A nanobody against a cyanobacterial antibiotic biosynthesis monooxygenase

The target was an antibiotic biosynthesis monooxygenase from Cyanobacteriota, or possibly one domain of it, and the binder was a 120-residue nanobody.

Target sequence: MTILTVIARIQAKPGMEKQMQQDLLDIVKPTRSEAGCITFDLLTDTNNPTIFMLYENWESQAALDAHFEQPYVKRVLAAYEVTLAEPIVANFLRKIEP

Starting nanobody: QVQLQESGGGLVQPGGSLRLSCAASGSTFNIKTMGWYRQDPGKGRELVALIKSDGSTEYAGSVKGRFTISRDNAKNTVYLEMSSLKPEDTAVYYCNAIQRRSKFIEWNFWGQGTQVTVSS

In silico complex, binder last:
């Protein structure tokens, strides 16, 4: 089984940090309950309050695709019109084991 | 996911030429940007050239006039024509693709790299 690991850096517009944090926090618990979600962690940068990170592990591409169809995810995507400073670039990663 | 496969690297004498290719496979919809980066021994990875789906290009200053990037959108393949090669062009060359997932989200993919060595 090949786990999909995703790291996304999300930068809020100045002044939208609290709104962005709440928008992202609202999807954490529902996302963790989705079939095929292994990890979904919301992180904030300790020095720059506009920067958030999502650390994600998914069982399959199908699980990740289904995640983007969830209504709570679509609501956050719509909110990005006013909260997001720049497009999110997500990277796919593979864990290197000892 | 998008998988990137590079080819065309090798050993060449100064002044010589090489053509690198990188083919994207898998779920290749909406690949907006493809490009080449290189990593010199002991240094970080640097942009060499990129090309967008509309054909617009950018080049590092050190390669302008010597390298040409081109793209076959139907094959999701990017090419780097390298001429007048110099020893300082020696590096591992990595293919990059940026896929637009939605208005706000882009997925970033990398190849495993191909070695280019320019030496007499």
């Amino acid at each position: 089984m090949t786990i999909l690991t995703v790291i996304a850096r999300i930068q809020a517009k100045p002044g939208m940090e609290k709104q962005m944090q709440q928008d992202l926090l609202d999807i954490v618990k529902p996302t963790r309950s989705e079939a095929g979600c292994i990890t979904f962690d919301l992180l904030t940068d300790t020095n720059n309050p506009t920067i958030f990170m999502l650390y994600e592990n998914w069982e399959s591409q199908a699980a990740l695709d289904a995640h983007f169809e969830q209504p709570y995810v679509k609501r956050v995507l719509a909110a990005y019109e006013v909260t997001l400073a720049e497009p999110i670039v997500a990277n796919f990663l593979r864990k290197i084991e000892p | 996911q998008v998988q990137l496969q590079e080819s065309g690297g090798g050993l060449v004498q100064p002044g010589g030429s090489l053509r690198l290719s990188c083919a994207a496979s898998g779920s290749t919809f909406n690949i907006k940007t493809m490009g080449w980066y290189r990593q010199d021994p002991g240094k970080g990875r640097e942009l060499v050239a990129l090309i967008k789906s509309d054909g617009s290009t950018e080049y590092a200053g050190s390669v302008k006039g010597r390298f040409t990037i081109s793209r076959d959108n139907a094959k999701n393949t990017v090419y780097l024509e390298m001429s007048s090669l110099k020893p300082e062009d020696t590096a591992v060359y990595y293919c990059n693709a940026i896929q637009r997932r939605s208005k706000f989200i882009e997925w970033n993919f990398w190849g495993q790299g191909t070695q280019v060595t320019v030496s007499s």

Nothing here was measured; the structures and all effects on binding were predicted. Residues are numbered sequentially along each chain, not by an antibody scheme.

The site combined a target strand, I88 to F92, with strand residues L4 and V6, loop residues L84 and P87, and a helical surface. The helices offered both hydrophobic side chains (L64, F68, L77, Y80) and acidic ones (D65, E69, E81). The starting nanobody bound in the model through CDR3, where residues 104, 106 and 108 made backbone hydrogen bonds to target I88 and A90, much like an added β-strand. Its framework residue Q1 also reached the site. Below, Q1 and positions 101 to 109 belong to the binder, and all other residues to the target. Each mutant was made from, and compared with, the best design so far, called the baseline.

1. W107F shrank a CDR3 tryptophan that lay against target L64 and F92. The change was predicted to be roughly binding-neutral and was not kept. The phenylalanine held on to F92 and exchanged L64 for V6, F68 and A90, while binder R101 picked up target D65. One set of hydrophobic contacts had apparently replaced another of similar worth.

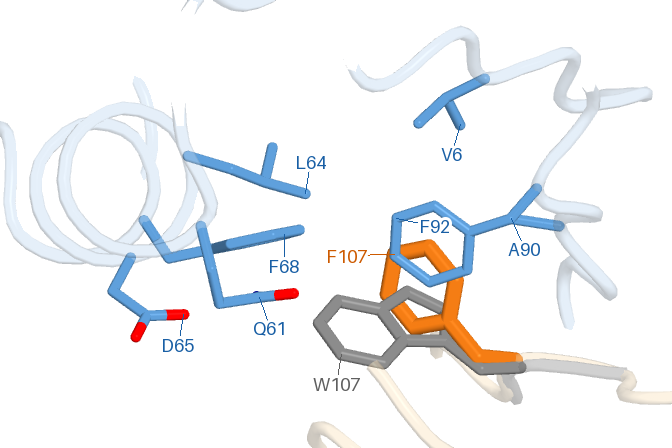
W107F, with the old side chain in gray, the new one in orange, and target residues including V6, L64, F68 and F92 in blue. The close-ups each come from a single predicted structure, whose polar contacts are dashed; the text follows the consensus of the predictions, so the two can differ.

2. W107F was next paired with N108E. The tryptophan had touched target L64 and F92, while N108 rested on V89 and hydrogen-bonded to N91 and the A90 backbone. With both changes, the nanobody was expected to bind more strongly, and this mutant became the baseline. F107 contacted A90 and F92. E108 kept the asparagine's contacts and added a backbone hydrogen bond to N91, although binder Q1 lost its bond to target Q61. Since W107F alone had been neutral, the gain probably came from the glutamate, at least alongside F107.

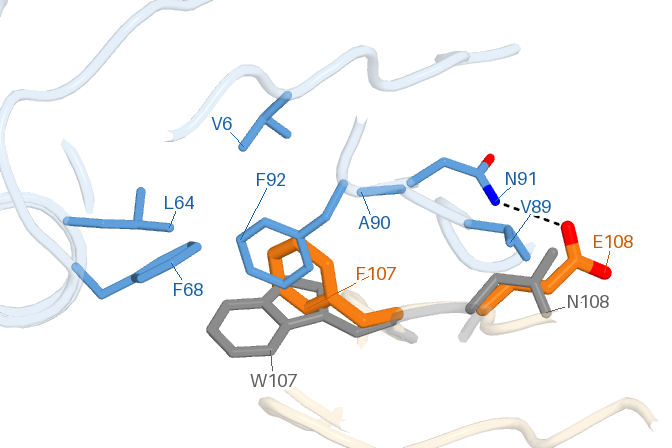
W107F and N108E, with target residues including L64, V89, A90, N91 and F92.

3. E106S replaced a glutamate that leaned on target P87 and paired its backbone with I88 and A90. According to the structural model, the change increased binding, and it was carried forward. Serine kept the backbone pairing but let go of P87. Nearby, F107 gained target V6 and I105 lost F68. A small, uncharged side chain may have let the paired strands settle more comfortably.

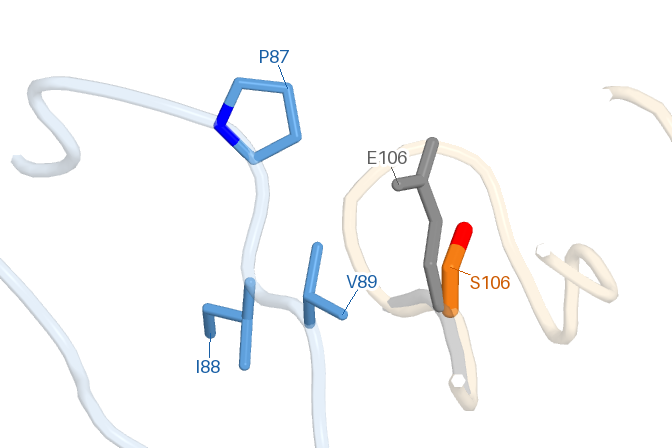
E106S beside target P87, I88 and V89.

4. F104V removed a ring that sat against target Y80, E81 and L84, at a position whose backbone bonded to I88. The mutant was predicted to lose affinity, so the baseline stood. Valine preserved the backbone bond and the contacts with Y80 and L84, but no longer reached E81. It probably covered too little of this surface.

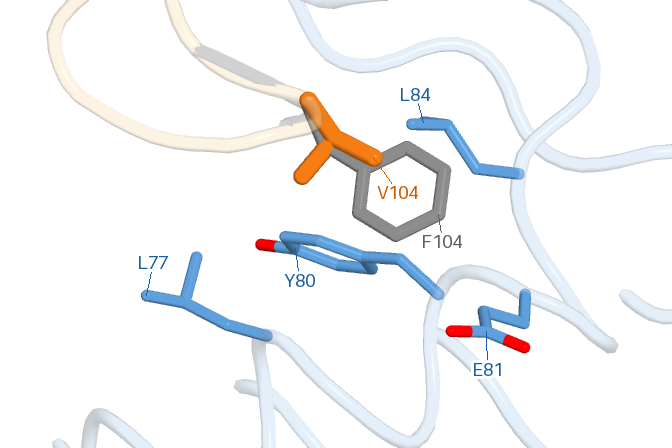
F104V among target L77, Y80, E81 and L84.

5. F104I put a larger aliphatic residue in place of the same ring on target Y80, E81 and L84. In the model this strongly disfavored binding, and F104 stayed. Isoleucine touched L77, Y80 and L84 and kept the I88 bond, but it too missed E81. The patch seemed to prefer a broad, flat ring to a β-branched side chain, though the contacts did not explain why isoleucine fared worse than valine.

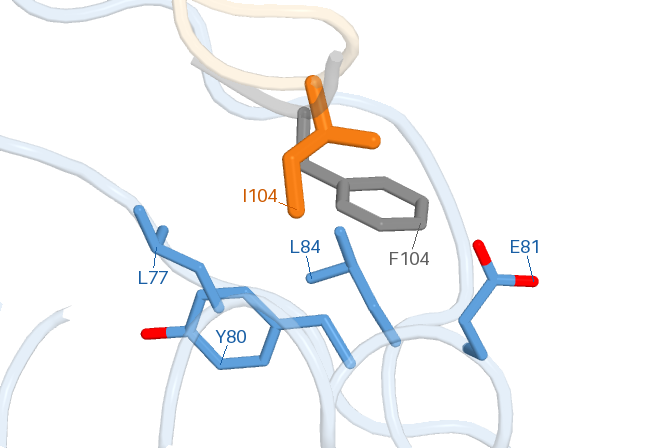
F104I among target L77, Y80, E81 and L84.

6. K103R exchanged the lysine that formed a salt bridge with target E81. The change was computed to be about neutral for binding, and the lysine was retained. Arginine made the same bridge, suggesting that either positive side chain could serve here.

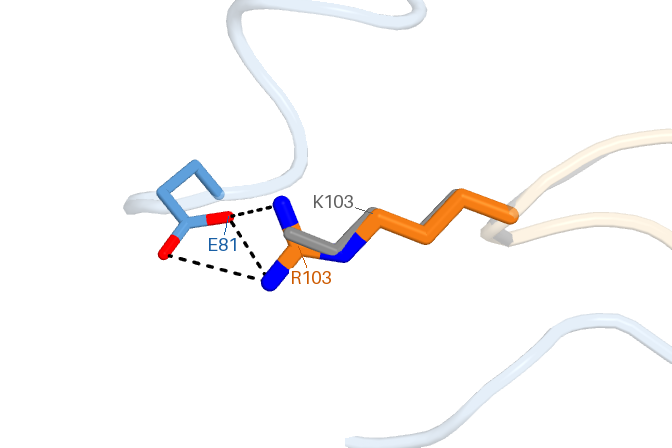
K103R beside target E81.

7. F104L and F107L replaced two rings at once, the first on target Y80, E81 and L84, the second by now on V6, F68, A90 and F92. So altered, the nanobody was expected to bind far less strongly, and the pair was discarded. The model could not place it reliably, leaving no new contacts to read. Leucine is hydrophobic but offers less surface than phenylalanine, which may have mattered at either position or both.

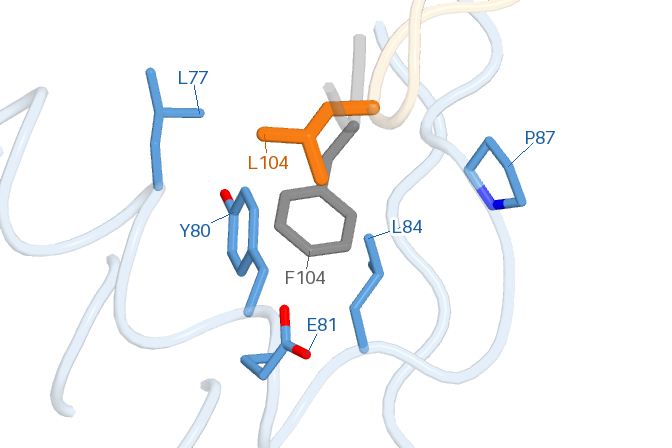
F104L with target L77, Y80, E81, L84 and P87.

8. S106T added a methyl group to the serine whose backbone paired with target I88 and A90. The model indicated decreased binding, so serine remained. Threonine made the same backbone bonds, and the contacts gave no reason for the loss. Taken with the glutamate result, it suggested a preference for a small side chain.

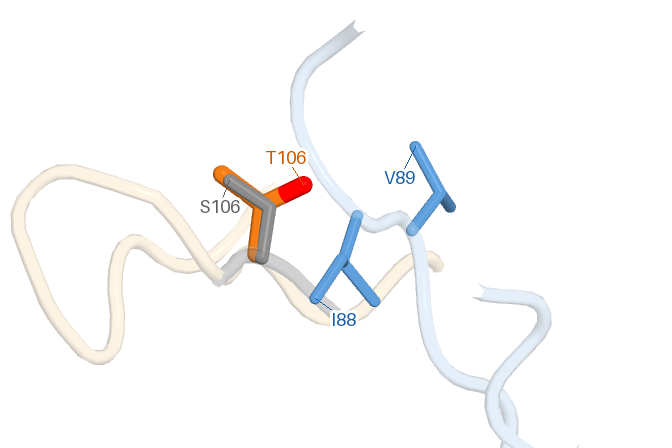
S106T beside target I88 and V89.

9. E108D shortened the glutamate that lay on target V89 and hydrogen-bonded to N91 and the A90 backbone. This mutant lost predicted affinity and was set aside. Aspartate kept V89 and A90 but lacked the bond to N91. As the charge was unchanged, the likely problem was reach.

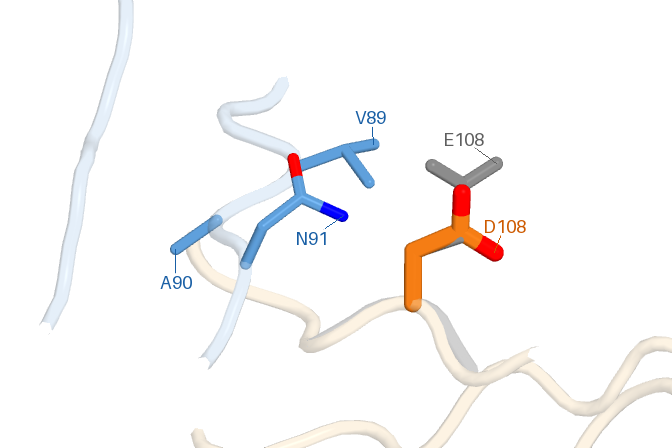
E108D along target V89, A90 and N91.

10. I105F enlarged a residue touching target L77 and I88, while F107S stripped away the ring on V6, F68, A90 and F92. Together they heavily disfavored binding in the model, and neither was kept. No dependable bound arrangement emerged. Crowding at 105 and lost hydrophobic contact at 107 were both plausible, but this mutant could not separate them.

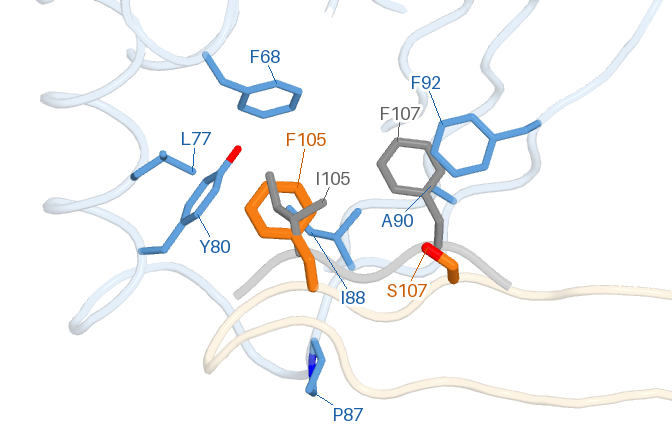
I105F and F107S, with target residues including F68, L77, I88, A90 and F92.

11. I105R introduced a long, charged side chain where isoleucine met target L77 and I88. It was a large predicted loss for binding, and the baseline held. Again the nanobody's position was too uncertain to assign contacts. Arginine would probably have had to shed water among hydrophobic neighbors, which is costly for a charged group.

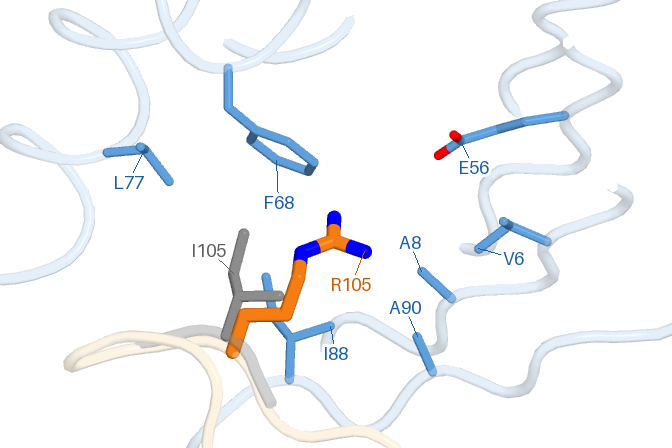
I105R, with target residues including V6, E56, F68, L77 and I88.

12. F107N substituted a small amide for the ring spanning target V6, F68, A90 and F92. With this change the nanobody was expected to bind much more weakly, so F107 stayed. Asparagine retained only F92, and a renewed contact between binder I105 and target F68 did not compensate. Given that tryptophan and phenylalanine had performed alike, the position appeared to need a large hydrophobic face.

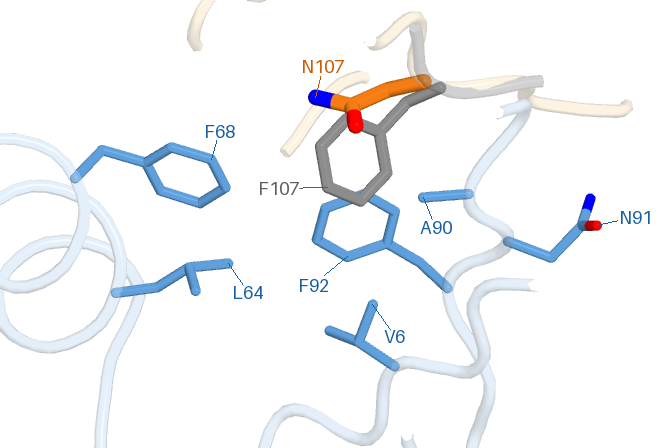
F107N, with target residues including V6, F68, A90 and F92.

13. F109S took away the ring that rested on target F92. According to the model, binding decreased, and the change was dropped. Serine only grazed F92, so the loss probably reflected the missing contact between the two rings. The penalty was milder than for F107N, in keeping with the narrower footprint of F109.

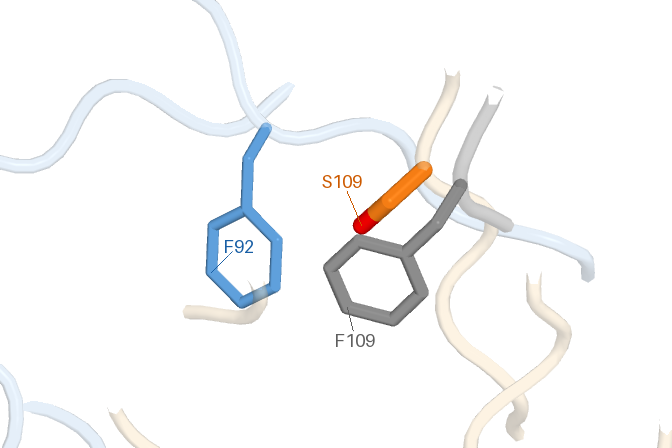
F109S beside target F92.

14. S102R lengthened a residue that had only brushed target L77. The mutant was predicted to keep about the baseline's affinity and was not adopted. Arginine lay against F68 and formed a salt bridge with E69, while F68 gained contact with binder I105 and lost it with F107. That trade, or the cost of ordering a flexible side chain, may have cancelled the benefit of the bridge.

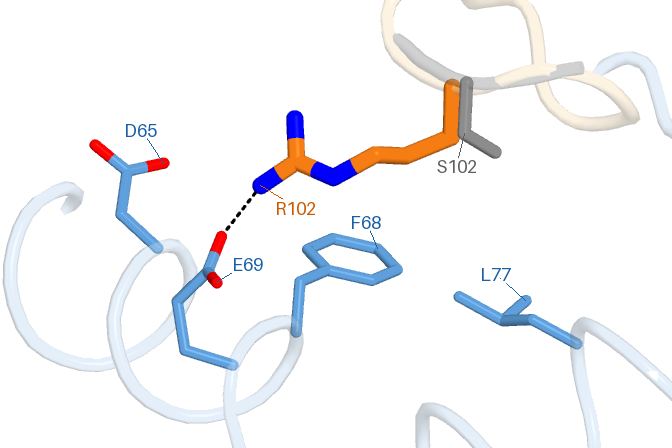
S102R with target D65, F68, E69 and L77.

15. R101Y was combined with F109P. The arginine had formed a salt bridge with target D65 and leaned on F68, and the phenylalanine had touched F92. The pair sharply disfavored computed binding and was rejected, with no trustworthy model of the complex. Tyrosine cannot supply the positive charge, and proline both removes the aromatic ring and restricts the backbone, so either or both could have been responsible.

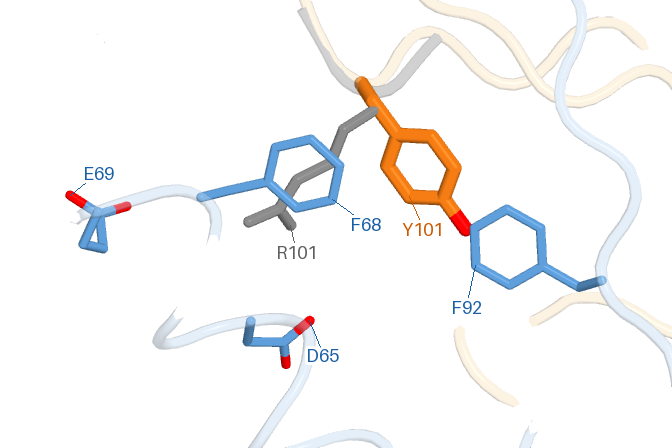
R101Y with target D65, F68, E69 and F92.

16. S102N placed an amide where serine had scarcely reached target L77. The change was a predicted gain for binding and entered the baseline. Asparagine now sat against L77, and so did binder F104. The modest extension seemed to tighten the loop's fit around this helical residue, whereas arginine had reached toward F68 and E69 without net benefit.

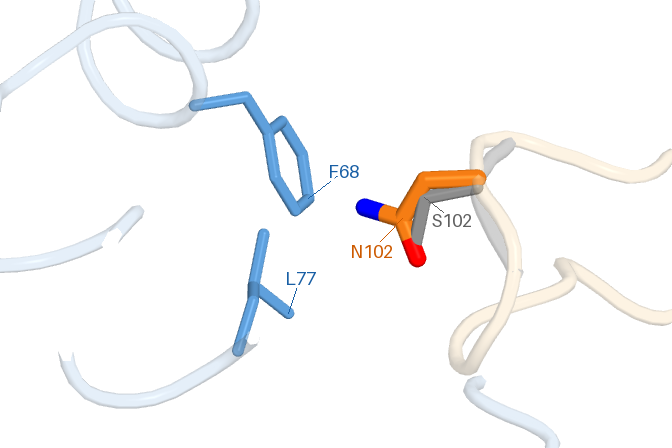
S102N beside target F68 and L77.

17. S106E restored the original glutamate in place of the serine paired with the backbone of target I88 and A90. The resulting nanobody was expected to bind far less strongly, and serine was kept. The pairing survived, and backbone hydrogen bonds even reappeared from binder Q1 to target Q61 and from binder E108 to target N91. The contacts therefore did not explain the drop, although its direction agreed with the earlier results at 106.

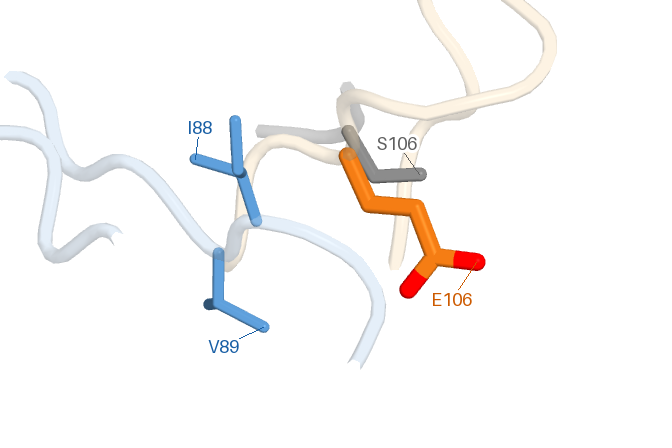
S106E beside target I88 and V89.

18. S106V and E108D changed two residues along the target strand. The serine had bonded to the backbone of I88 and A90, and the glutamate had engaged V89, A90 and N91. The model showed decreased binding, and the baseline was unchanged. Both positions kept their backbone pairing, and valine added contact with V89. Aspartate stayed on V89 but traded the glutamate's N91 bond for a backbone one, and binder Q1 regained target Q61. Because E108D had been unfavorable alone, valine's share was unclear.

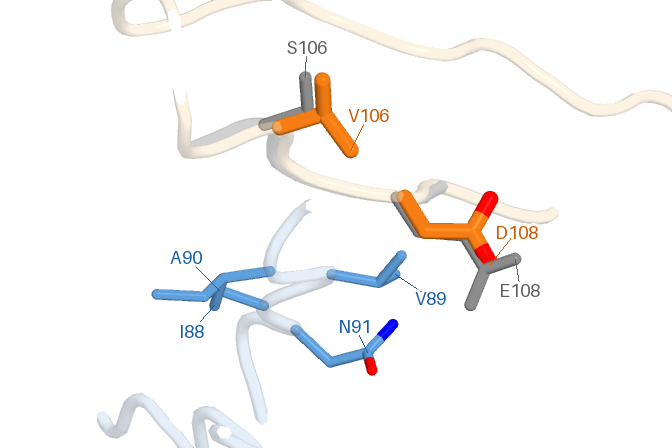
S106V and E108D along target I88, V89, A90 and N91.

The best design was mutant 16, carrying S102N, E106S, W107F and N108E. It was predicted to bind far better than the starting nanobody, although its interface was modelled with only moderate confidence.

Final nanobody: QVQLQESGGGLVQPGGSLRLSCAASGSTFNIKTMGWYRQDPGKGRELVALIKSDGSTEYAGSVKGRFTISRDNAKNTVYLEMSSLKPEDTAVYYCNAIQRRNKFISFEFWGQGTQVTVSS

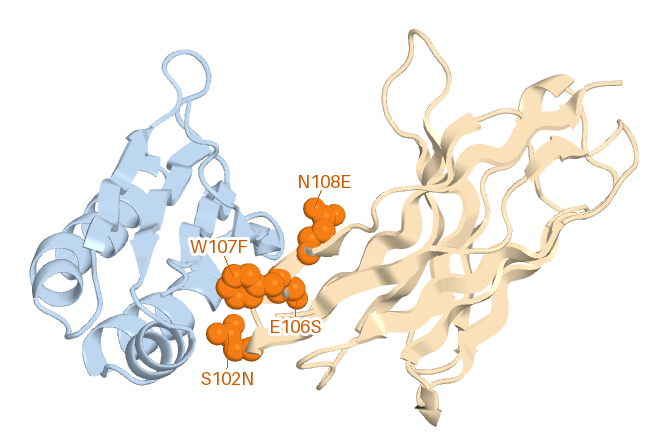
The whole final complex, with the target in pale blue, the binder in pale orange and the side chains that differ from the start as orange spheres.

Overall, the predictions favored a CDR3 that paired its backbone with target I88 and A90 and laid hydrophobic side chains on the surrounding surface. The core was an aromatic ring at binder 104 against target L77, Y80, E81 and L84, isoleucine at 105 against L77 and I88, and another ring at 107 over V6, F68, A90 and F92. Binder F109 added support on F92. Among the polar positions, the model preferred a small serine at 106, a glutamate long enough to reach N91 at 108, and asparagine against L77 at 102. Lysine or arginine served at 103 opposite E81, and R101 paired with D65, though it was never changed alone.

The predictions argued against β-branched replacements at 104, arginine at 105, larger residues at 106, a shorter acid at 108, and small polar residues in place of the rings at 107 and 109. An extra salt bridge or hydrogen bond was not by itself a reliable sign of better predicted binding.